Student: A phenylalanine in a loop is the landmark of this site on our target, FAD assembly factor SdhE. The target sequence is: MTGLILSSAELDPRRRRILFRCWHRGIREMDLILGQFAEAEIAQMDEATLDELERIMSEEDQDLVKYITGASPVPAHLQTPLFERIAACRPDFSPVTLEGLGRSE

The starting binder is a nanobody: QVQLVETGGGLVQPGGSLKLSCAASGSIEVILADGWYRQAPGKQRELVATMNWNGGTKSEDSVKGRFTISRDNAKNTVYLQMNSLKPEDTAVYYCNALILSYGSREYWGQGTQVTVSS

Predicted structure:
């Protein structure tokens, strides 16, 4: 909904911290995947879903991206409805692609 | 190392069709997204159509219904079927792939010219 978190002032501190961390991962493609997903959905997540999101976020990004894209089998503890929604999302990668090569290295 | 090679460009009359191919060669582990961008003279490079790892697509509004993106994963090749071509589609078309490793690595082809002219 909002561009860069226009409604973040209305989010409680926990959701704001989670959303910030979704956008500030260790690798840029994970920023775009988790950040865009969370920005669209975090306001509607109940506490149990937030707990699950934080557990997913505790995975190393290099492993997580392979689980999300199907390059590695998804471990049993990640086989949840929330993870399936993340794997089915459609992030916009054009900001990385159009901003040039030096920033992707 | 990955290289992207486009083929299929050319001169075509308005209303015609072309099919672009982009073959990726080299060591390819995970393709996060690939697809097509274009740049007309005097304009910035713009998205035409892309496909994410899960088959989700995104395309420029002006090409929806006329251009179709597809991928053959066995050949590491992405295609752009362009129908009902218009003079405003004239541009250099670039293949692009975002490939995961330690962070993202972006690859571009050298481009193929598409000219729609009577």

Tutor: Numbering runs sequentially along each chain, without an antibody scheme. Every structure, gain, loss and tie here is computed rather than measured.

Student: Binder Glu29 forms a salt bridge with target Lys66, and binder Leu32 rests against the target's own Glu29. True or false: the p.Glu29Asp, p.Leu32Thr mutant binds about as well as the start?

Tutor: False; it is predicted to bind worse, so we keep the start. No reliable pose emerges. Both side chains get shorter and may fall short of their partners.

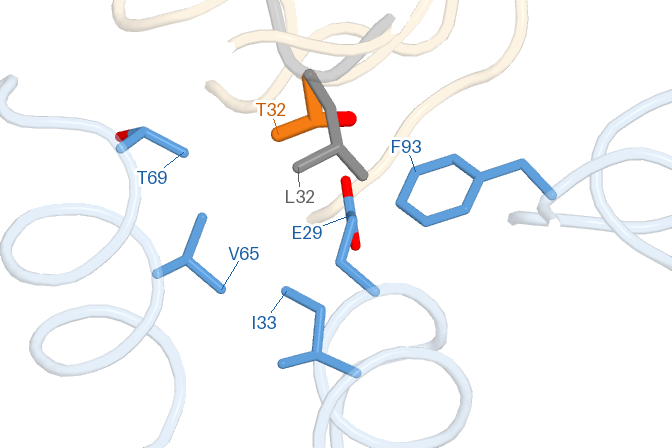
The binder's p.Leu32Thr, old side chain gray and new orange, is shown with target Glu29, Val65 and Phe93 in blue. Here and below, any dashes link polar atoms that lie close in one sampled model; the text follows the consensus of the predictions, so the two can differ.

Student: Binder Asn52 hydrogen-bonds to the target's Pro91 backbone and touches its Phe93, while binder Arg105 grazes target Glu105. What do p.Asn52Asp and p.Arg105Leu do to the interaction?

Tutor: They loosen it in the prediction and are dropped. Asp52 only brushes target Arg90, and Leu105 has no lasting contact. Aspartate's side chain cannot donate a hydrogen bond as asparagine's does, which may contribute.

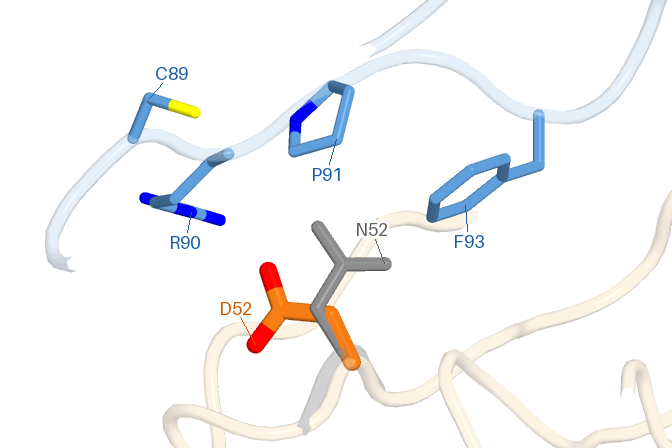
Binder mutation p.Asn52Asp appears with target Arg90, Pro91 and Phe93.

Student: Binder Ser104 lies against target Glu29, and binder Arg105 grazes target Glu105. Is p.Ser104Asp with p.Arg105Ala better, worse or equivalent?

Tutor: A worse binder, as modelled, so the start stands. The pose is uncertain, but an aspartate beside target Glu29 could be repelled.

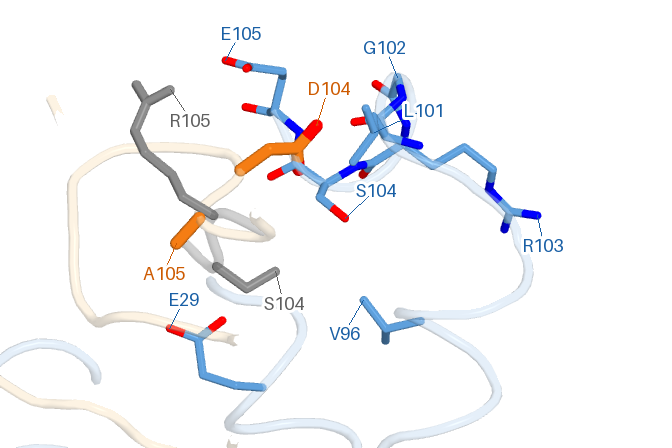
The p.Ser104Asp, p.Arg105Ala mutant is overlaid on the earlier pose, with target Glu29 and Glu105.

Student: Could p.Asn52Phe alone boost affinity, replacing the amide that bonds to the target's Pro91 backbone and touches its Phe93?

Tutor: Yes, it is predicted to, and this becomes the best design so far. The ring lies against target Arg90, Pro91 and Phe93, and binder Trp53 gains contact with target Ala87 and Cys89. Proline and phenylalanine are good partners for an aromatic ring, so the added packing probably outweighs the lost hydrogen bond.

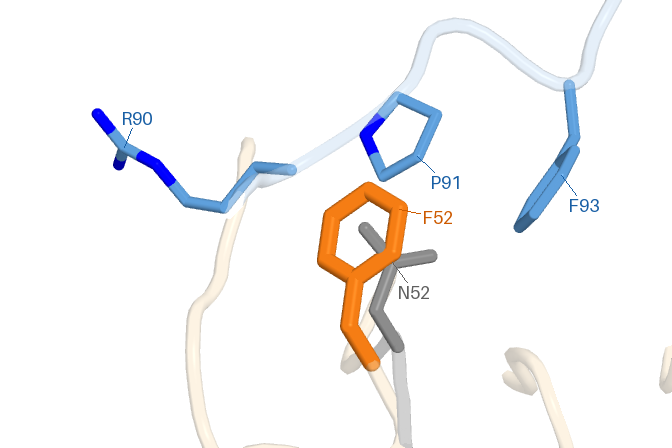
Target Arg90, Pro91 and Phe93 are drawn around the binder's p.Asn52Phe.

Student: Binder Tyr107 has no steady partner on the target. I claim the p.Tyr107Trp mutant and the best design so far bind about equally. True or false?

Tutor: True, by prediction. Tryptophan finds no steady partner either, so its larger ring presumably adds nothing. Tyr107 stays.

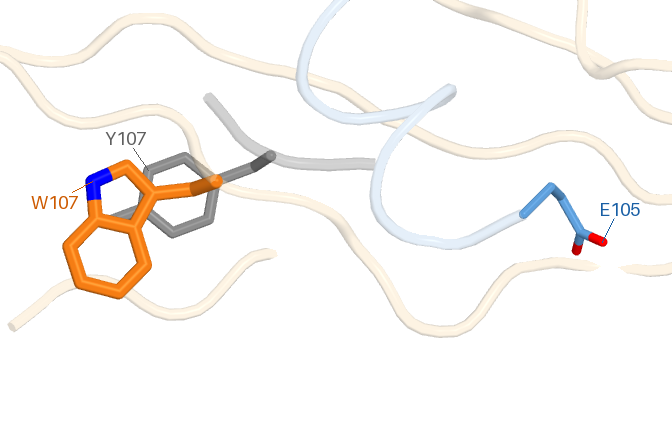
Binder mutation p.Tyr107Trp is shown with target Glu105.

Student: Binder Asn54 hydrogen-bonds to the backbone of target Ala87, Ala88 and Cys89, and binder Leu98 touches target Glu29 and Phe93. What do p.Asn54Arg and p.Leu98Met do?

Tutor: They loosen the modelled interaction, and neither is kept. Arg54 bonds instead to the backbone of target Tyr67 and Ile68, while Met98 shifts to target Val96. Arginine may be too long for asparagine's niche, though leaving target Phe93 could also cost something.

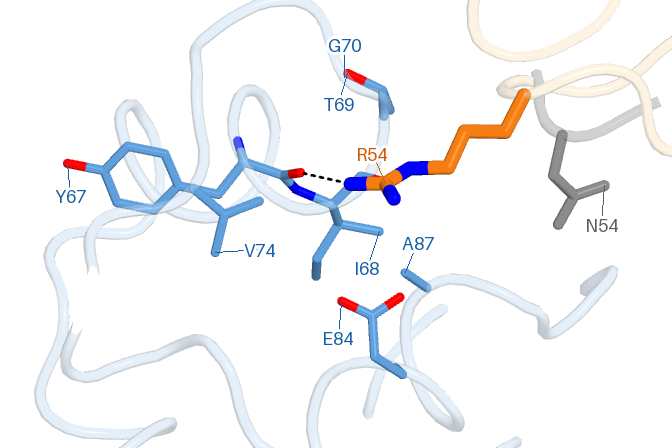
The binder's p.Asn54Arg appears with target Tyr67, Ile68 and Ala87.

Student: With binder Leu98 back against target Glu29 and Phe93, and binder Glu106 against target Thr97, evaluate p.Leu98Val plus p.Glu106Lys: better, worse or equivalent?

Tutor: A better binder, by prediction, and both are carried forward. Val98 keeps contact with target Phe93, and Lys106 lies along target Glu99, hydrogen-bonding to its backbone. Binder Leu100 also gains target Glu29. A positive charge may suit the acidic Glu99, but the two mutations' effects cannot be separated.

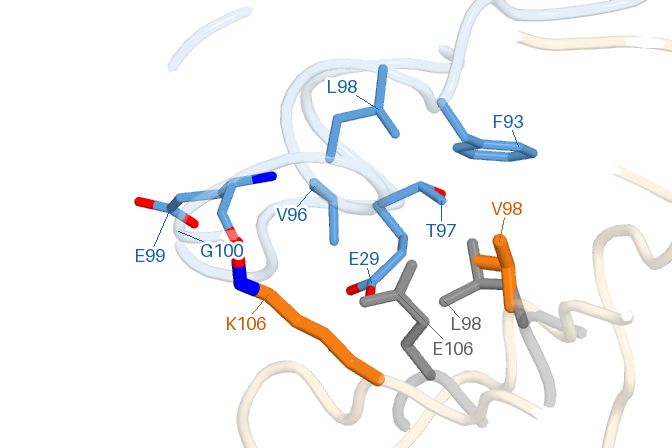
Binder mutations p.Glu106Lys and p.Leu98Val are shown with target Phe93, Thr97 and Glu99.

Student: Binder Asn54 holds the target backbone from Ala87 to Cys89, and binder Thr57 bonds through its own backbone to target Arg90. Could p.Asn54Met with p.Thr57Tyr boost binding?

Tutor: No, they are expected to reduce it and are set aside. Met54 only skims target Ile68 and Thr69, and Tyr57 hardly reaches target Arg90. Methionine cannot reproduce the amide's hydrogen bonds, a likely part of the loss.

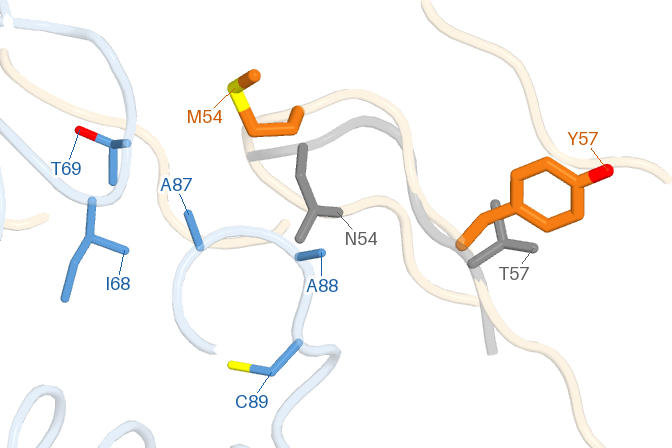
The binder's p.Asn54Met and p.Thr57Tyr appear with target Ile68, Thr69 and Ala87 to Cys89.

Student: Take that same Asn54, along with binder Lys106, which bonds to target Glu99. True or false: p.Asn54Ile with p.Lys106Asp leaves binding about equal?

Tutor: False; predicted binding is far worse, and both are rejected. There is no trustworthy pose to inspect. Neither new side chain can donate a hydrogen bond, and aspartate may repel target Glu99.

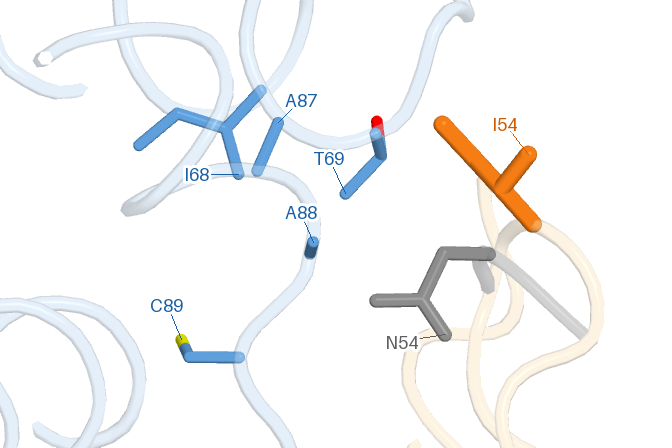
Binder mutation p.Asn54Ile is shown with target Ala87, Ala88 and Cys89.

Student: Binder Phe52 covers target Arg90, Pro91 and Phe93, and binder Lys106 meets target Glu99. Say what p.Phe52Asn with p.Lys106Asp does.

Tutor: The pair greatly loosens the computed interaction and is dropped. Asn52 regains its original contacts, but binder Trp53 loses its packing against target Ala87 and Cys89. Asp106 merely grazes target Val96 and Thr97. Losses at both ends of the interface probably add up.

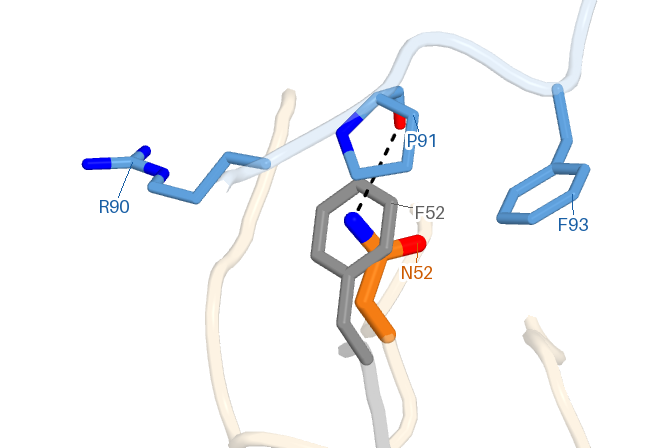
The binder's p.Phe52Asn appears with target Arg90, Pro91 and Phe93.

Student: Beside Phe52 on that loop, binder Trp53 touches target Ile33, Ile68, Thr69, Ala87, Cys89, Pro91 and Phe93. Is p.Phe52Asn with p.Trp53Tyr better, worse or equivalent?

Tutor: Far worse in the prediction, so both original rings stay. The mutant cannot be placed with confidence, but shrinking adjacent aromatic residues plausibly removes much of the nonpolar contact.

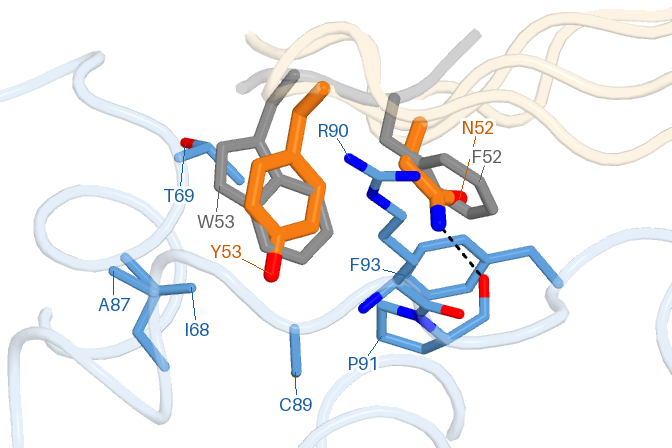
Binder mutations p.Trp53Tyr and p.Phe52Asn are shown with target Ile68, Pro91 and Phe93.

Student: Binder Val30 touches target Thr69, and binder Leu32 touches target Glu29 and Phe93. Could p.Val30Ala with p.Leu32Gln raise affinity?

Tutor: No, predicted binding falls sharply, and neither is kept. With no dependable pose, I can only infer that a smaller residue at 30 and a polar one at 32 weaken the packing.

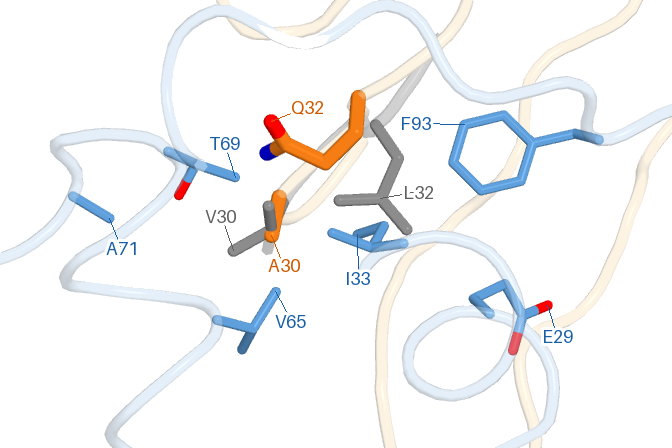
The p.Leu32Gln, p.Val30Ala mutant is overlaid on the earlier pose, with target Glu29, Thr69 and Phe93.

Student: Binder Phe52 and Val98 both lean on target Phe93. True or false: the p.Phe52Glu, p.Val98Tyr mutant matches the best design so far?

Tutor: False; it is modelled to bind far worse and is discarded. Glu52 sits near the like charge of target Asp92, and binder Trp53 loses its hydrogen bonds to the target backbone. Tyr98 bonds to target Glu29 and touches target Phe93 and Val96, apparently without making up the difference.

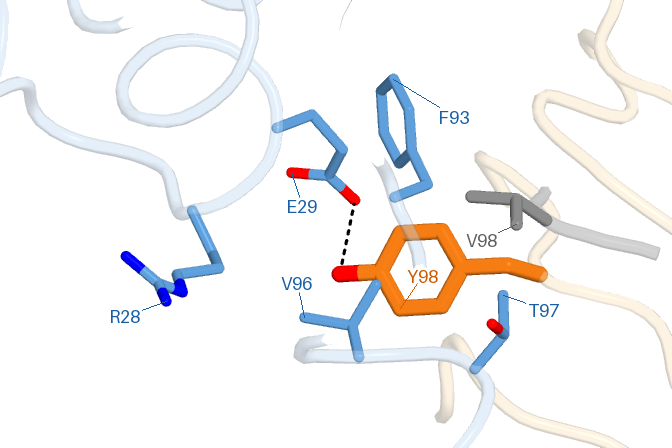
The binder's p.Val98Tyr appears with target Glu29, Phe93 and Val96.

Student: Binder Ile31 and Asp34 make no lasting contact with the target. What do p.Ile31Leu and p.Asp34Glu do to the interaction?

Tutor: They tighten it in the prediction, and both join the best design so far. Leu31 just brushes target Thr69 and Glu34 has no steady partner, so their own contacts do not explain the gain. It may be indirect: binder Tyr37 now hydrogen-bonds to target Thr97, binder Asn96 touches that threonine, and binder Arg45 meets target Leu98.

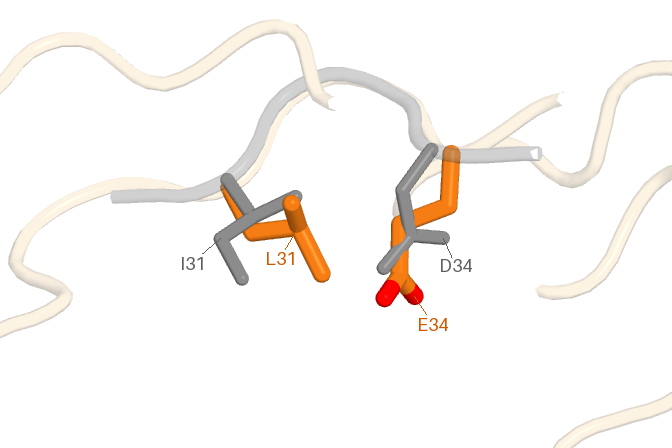
Binder mutations p.Ile31Leu and p.Asp34Glu are shown, with no target residue near enough to draw.

Student: Binder Trp53 spans the target from Ile33 and Ile68 to Pro91 and Phe93, bonding to its backbone at Ile68 and Ala87. Evaluate p.Trp53Tyr alone: better, worse or equivalent?

Tutor: A far worse binder, as computed, so Trp53 stays. Tyrosine retains only target Ile68, Thr69 and Phe93, the backbone bonds vanish, and binder Phe52 loses target Phe93. The smaller ring seems unable to fill the space between helices and loop.

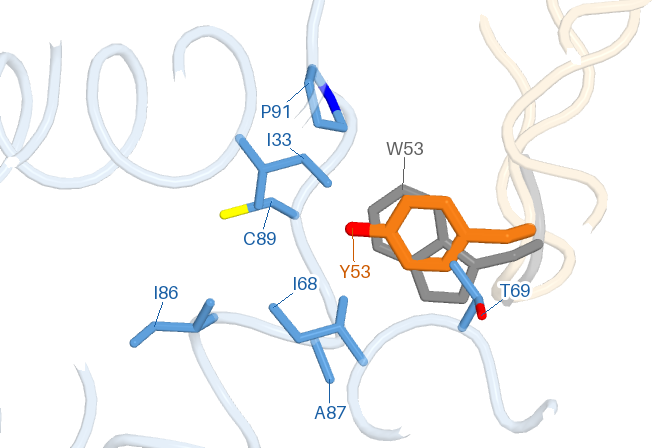
The binder's p.Trp53Tyr appears with target Ile33, Ile68, Ala87 and Pro91.

Student: Binder Val30 rests on target Thr69, and binder Phe52 on target Arg90, Pro91 and Phe93. Could p.Val30Phe with p.Phe52Asn boost binding?

Tutor: No, a large reduction is predicted, and both are dropped. Phe30 reaches target Lys66 and Ala71, but Asn52 touches only target Arg90, whose hydrogen bonds with binder Thr57 and Lys58 disappear. A weaker hold on that loop is a likely cause, though Phe30 may share the blame.

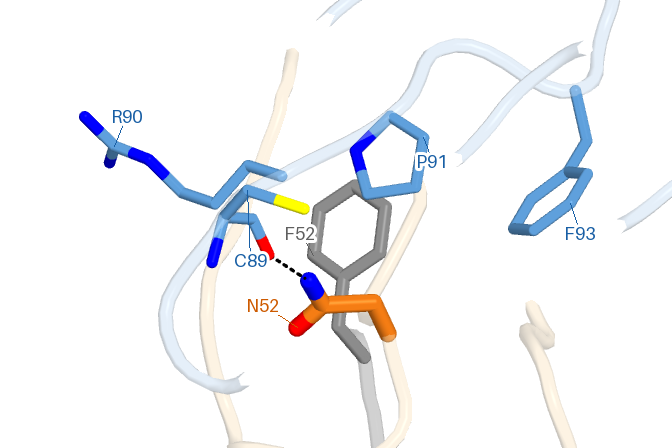
Binder mutation p.Phe52Asn is shown with target Cys89, Arg90, Pro91 and Phe93.

Student: Which design is best overall?

Tutor: The one carrying p.Ile31Leu, p.Asp34Glu, p.Asn52Phe, p.Leu98Val and p.Glu106Lys, predicted to bind far better than the start: QVQLVETGGGLVQPGGSLKLSCAASGSIEVLLAEGWYRQAPGKQRELVATMFWNGGTKSEDSVKGRFTISRDNAKNTVYLQMNSLKPEDTAVYYCNAVILSYGSRKYWGQGTQVTVSS

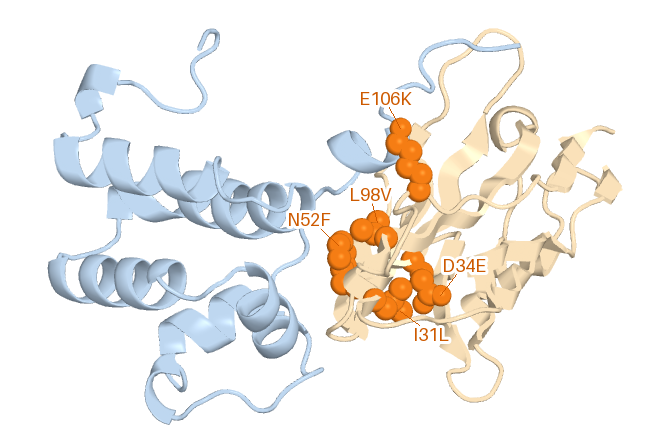
The final complex shows the target in pale blue and the binder in pale orange, with side chains that differ from the start as orange spheres.

Student: So what does this target want from a binder?

Tutor: The predictions favor an aromatic pair in the binder's CDR2 loop: Phe52 over target Arg90, Pro91 and Phe93, and Trp53 bridging the target's helices and loop. Single mutations support both. Next to them, they favor Asn54, a short amide that bonds to the target backbone, although its replacements always come with another mutation.

Paired mutations also point to aliphatic binder residues at 30, 32 and 98, around target Thr69 and Phe93, to lysine at 106 beside target Glu99, and, for unclear reasons, to binder Leu31 with Glu34. The binder's framework residues Tyr37, Arg45 and Trp108 cover target Thr97, Leu98 and Leu101, but are never varied.

The predictions disfavor shrinking the rings at binder 52 and 53, giving up the amide at 54, and placing acids at 52, 104 or 106, near the target's Asp92, Glu29 and Glu99.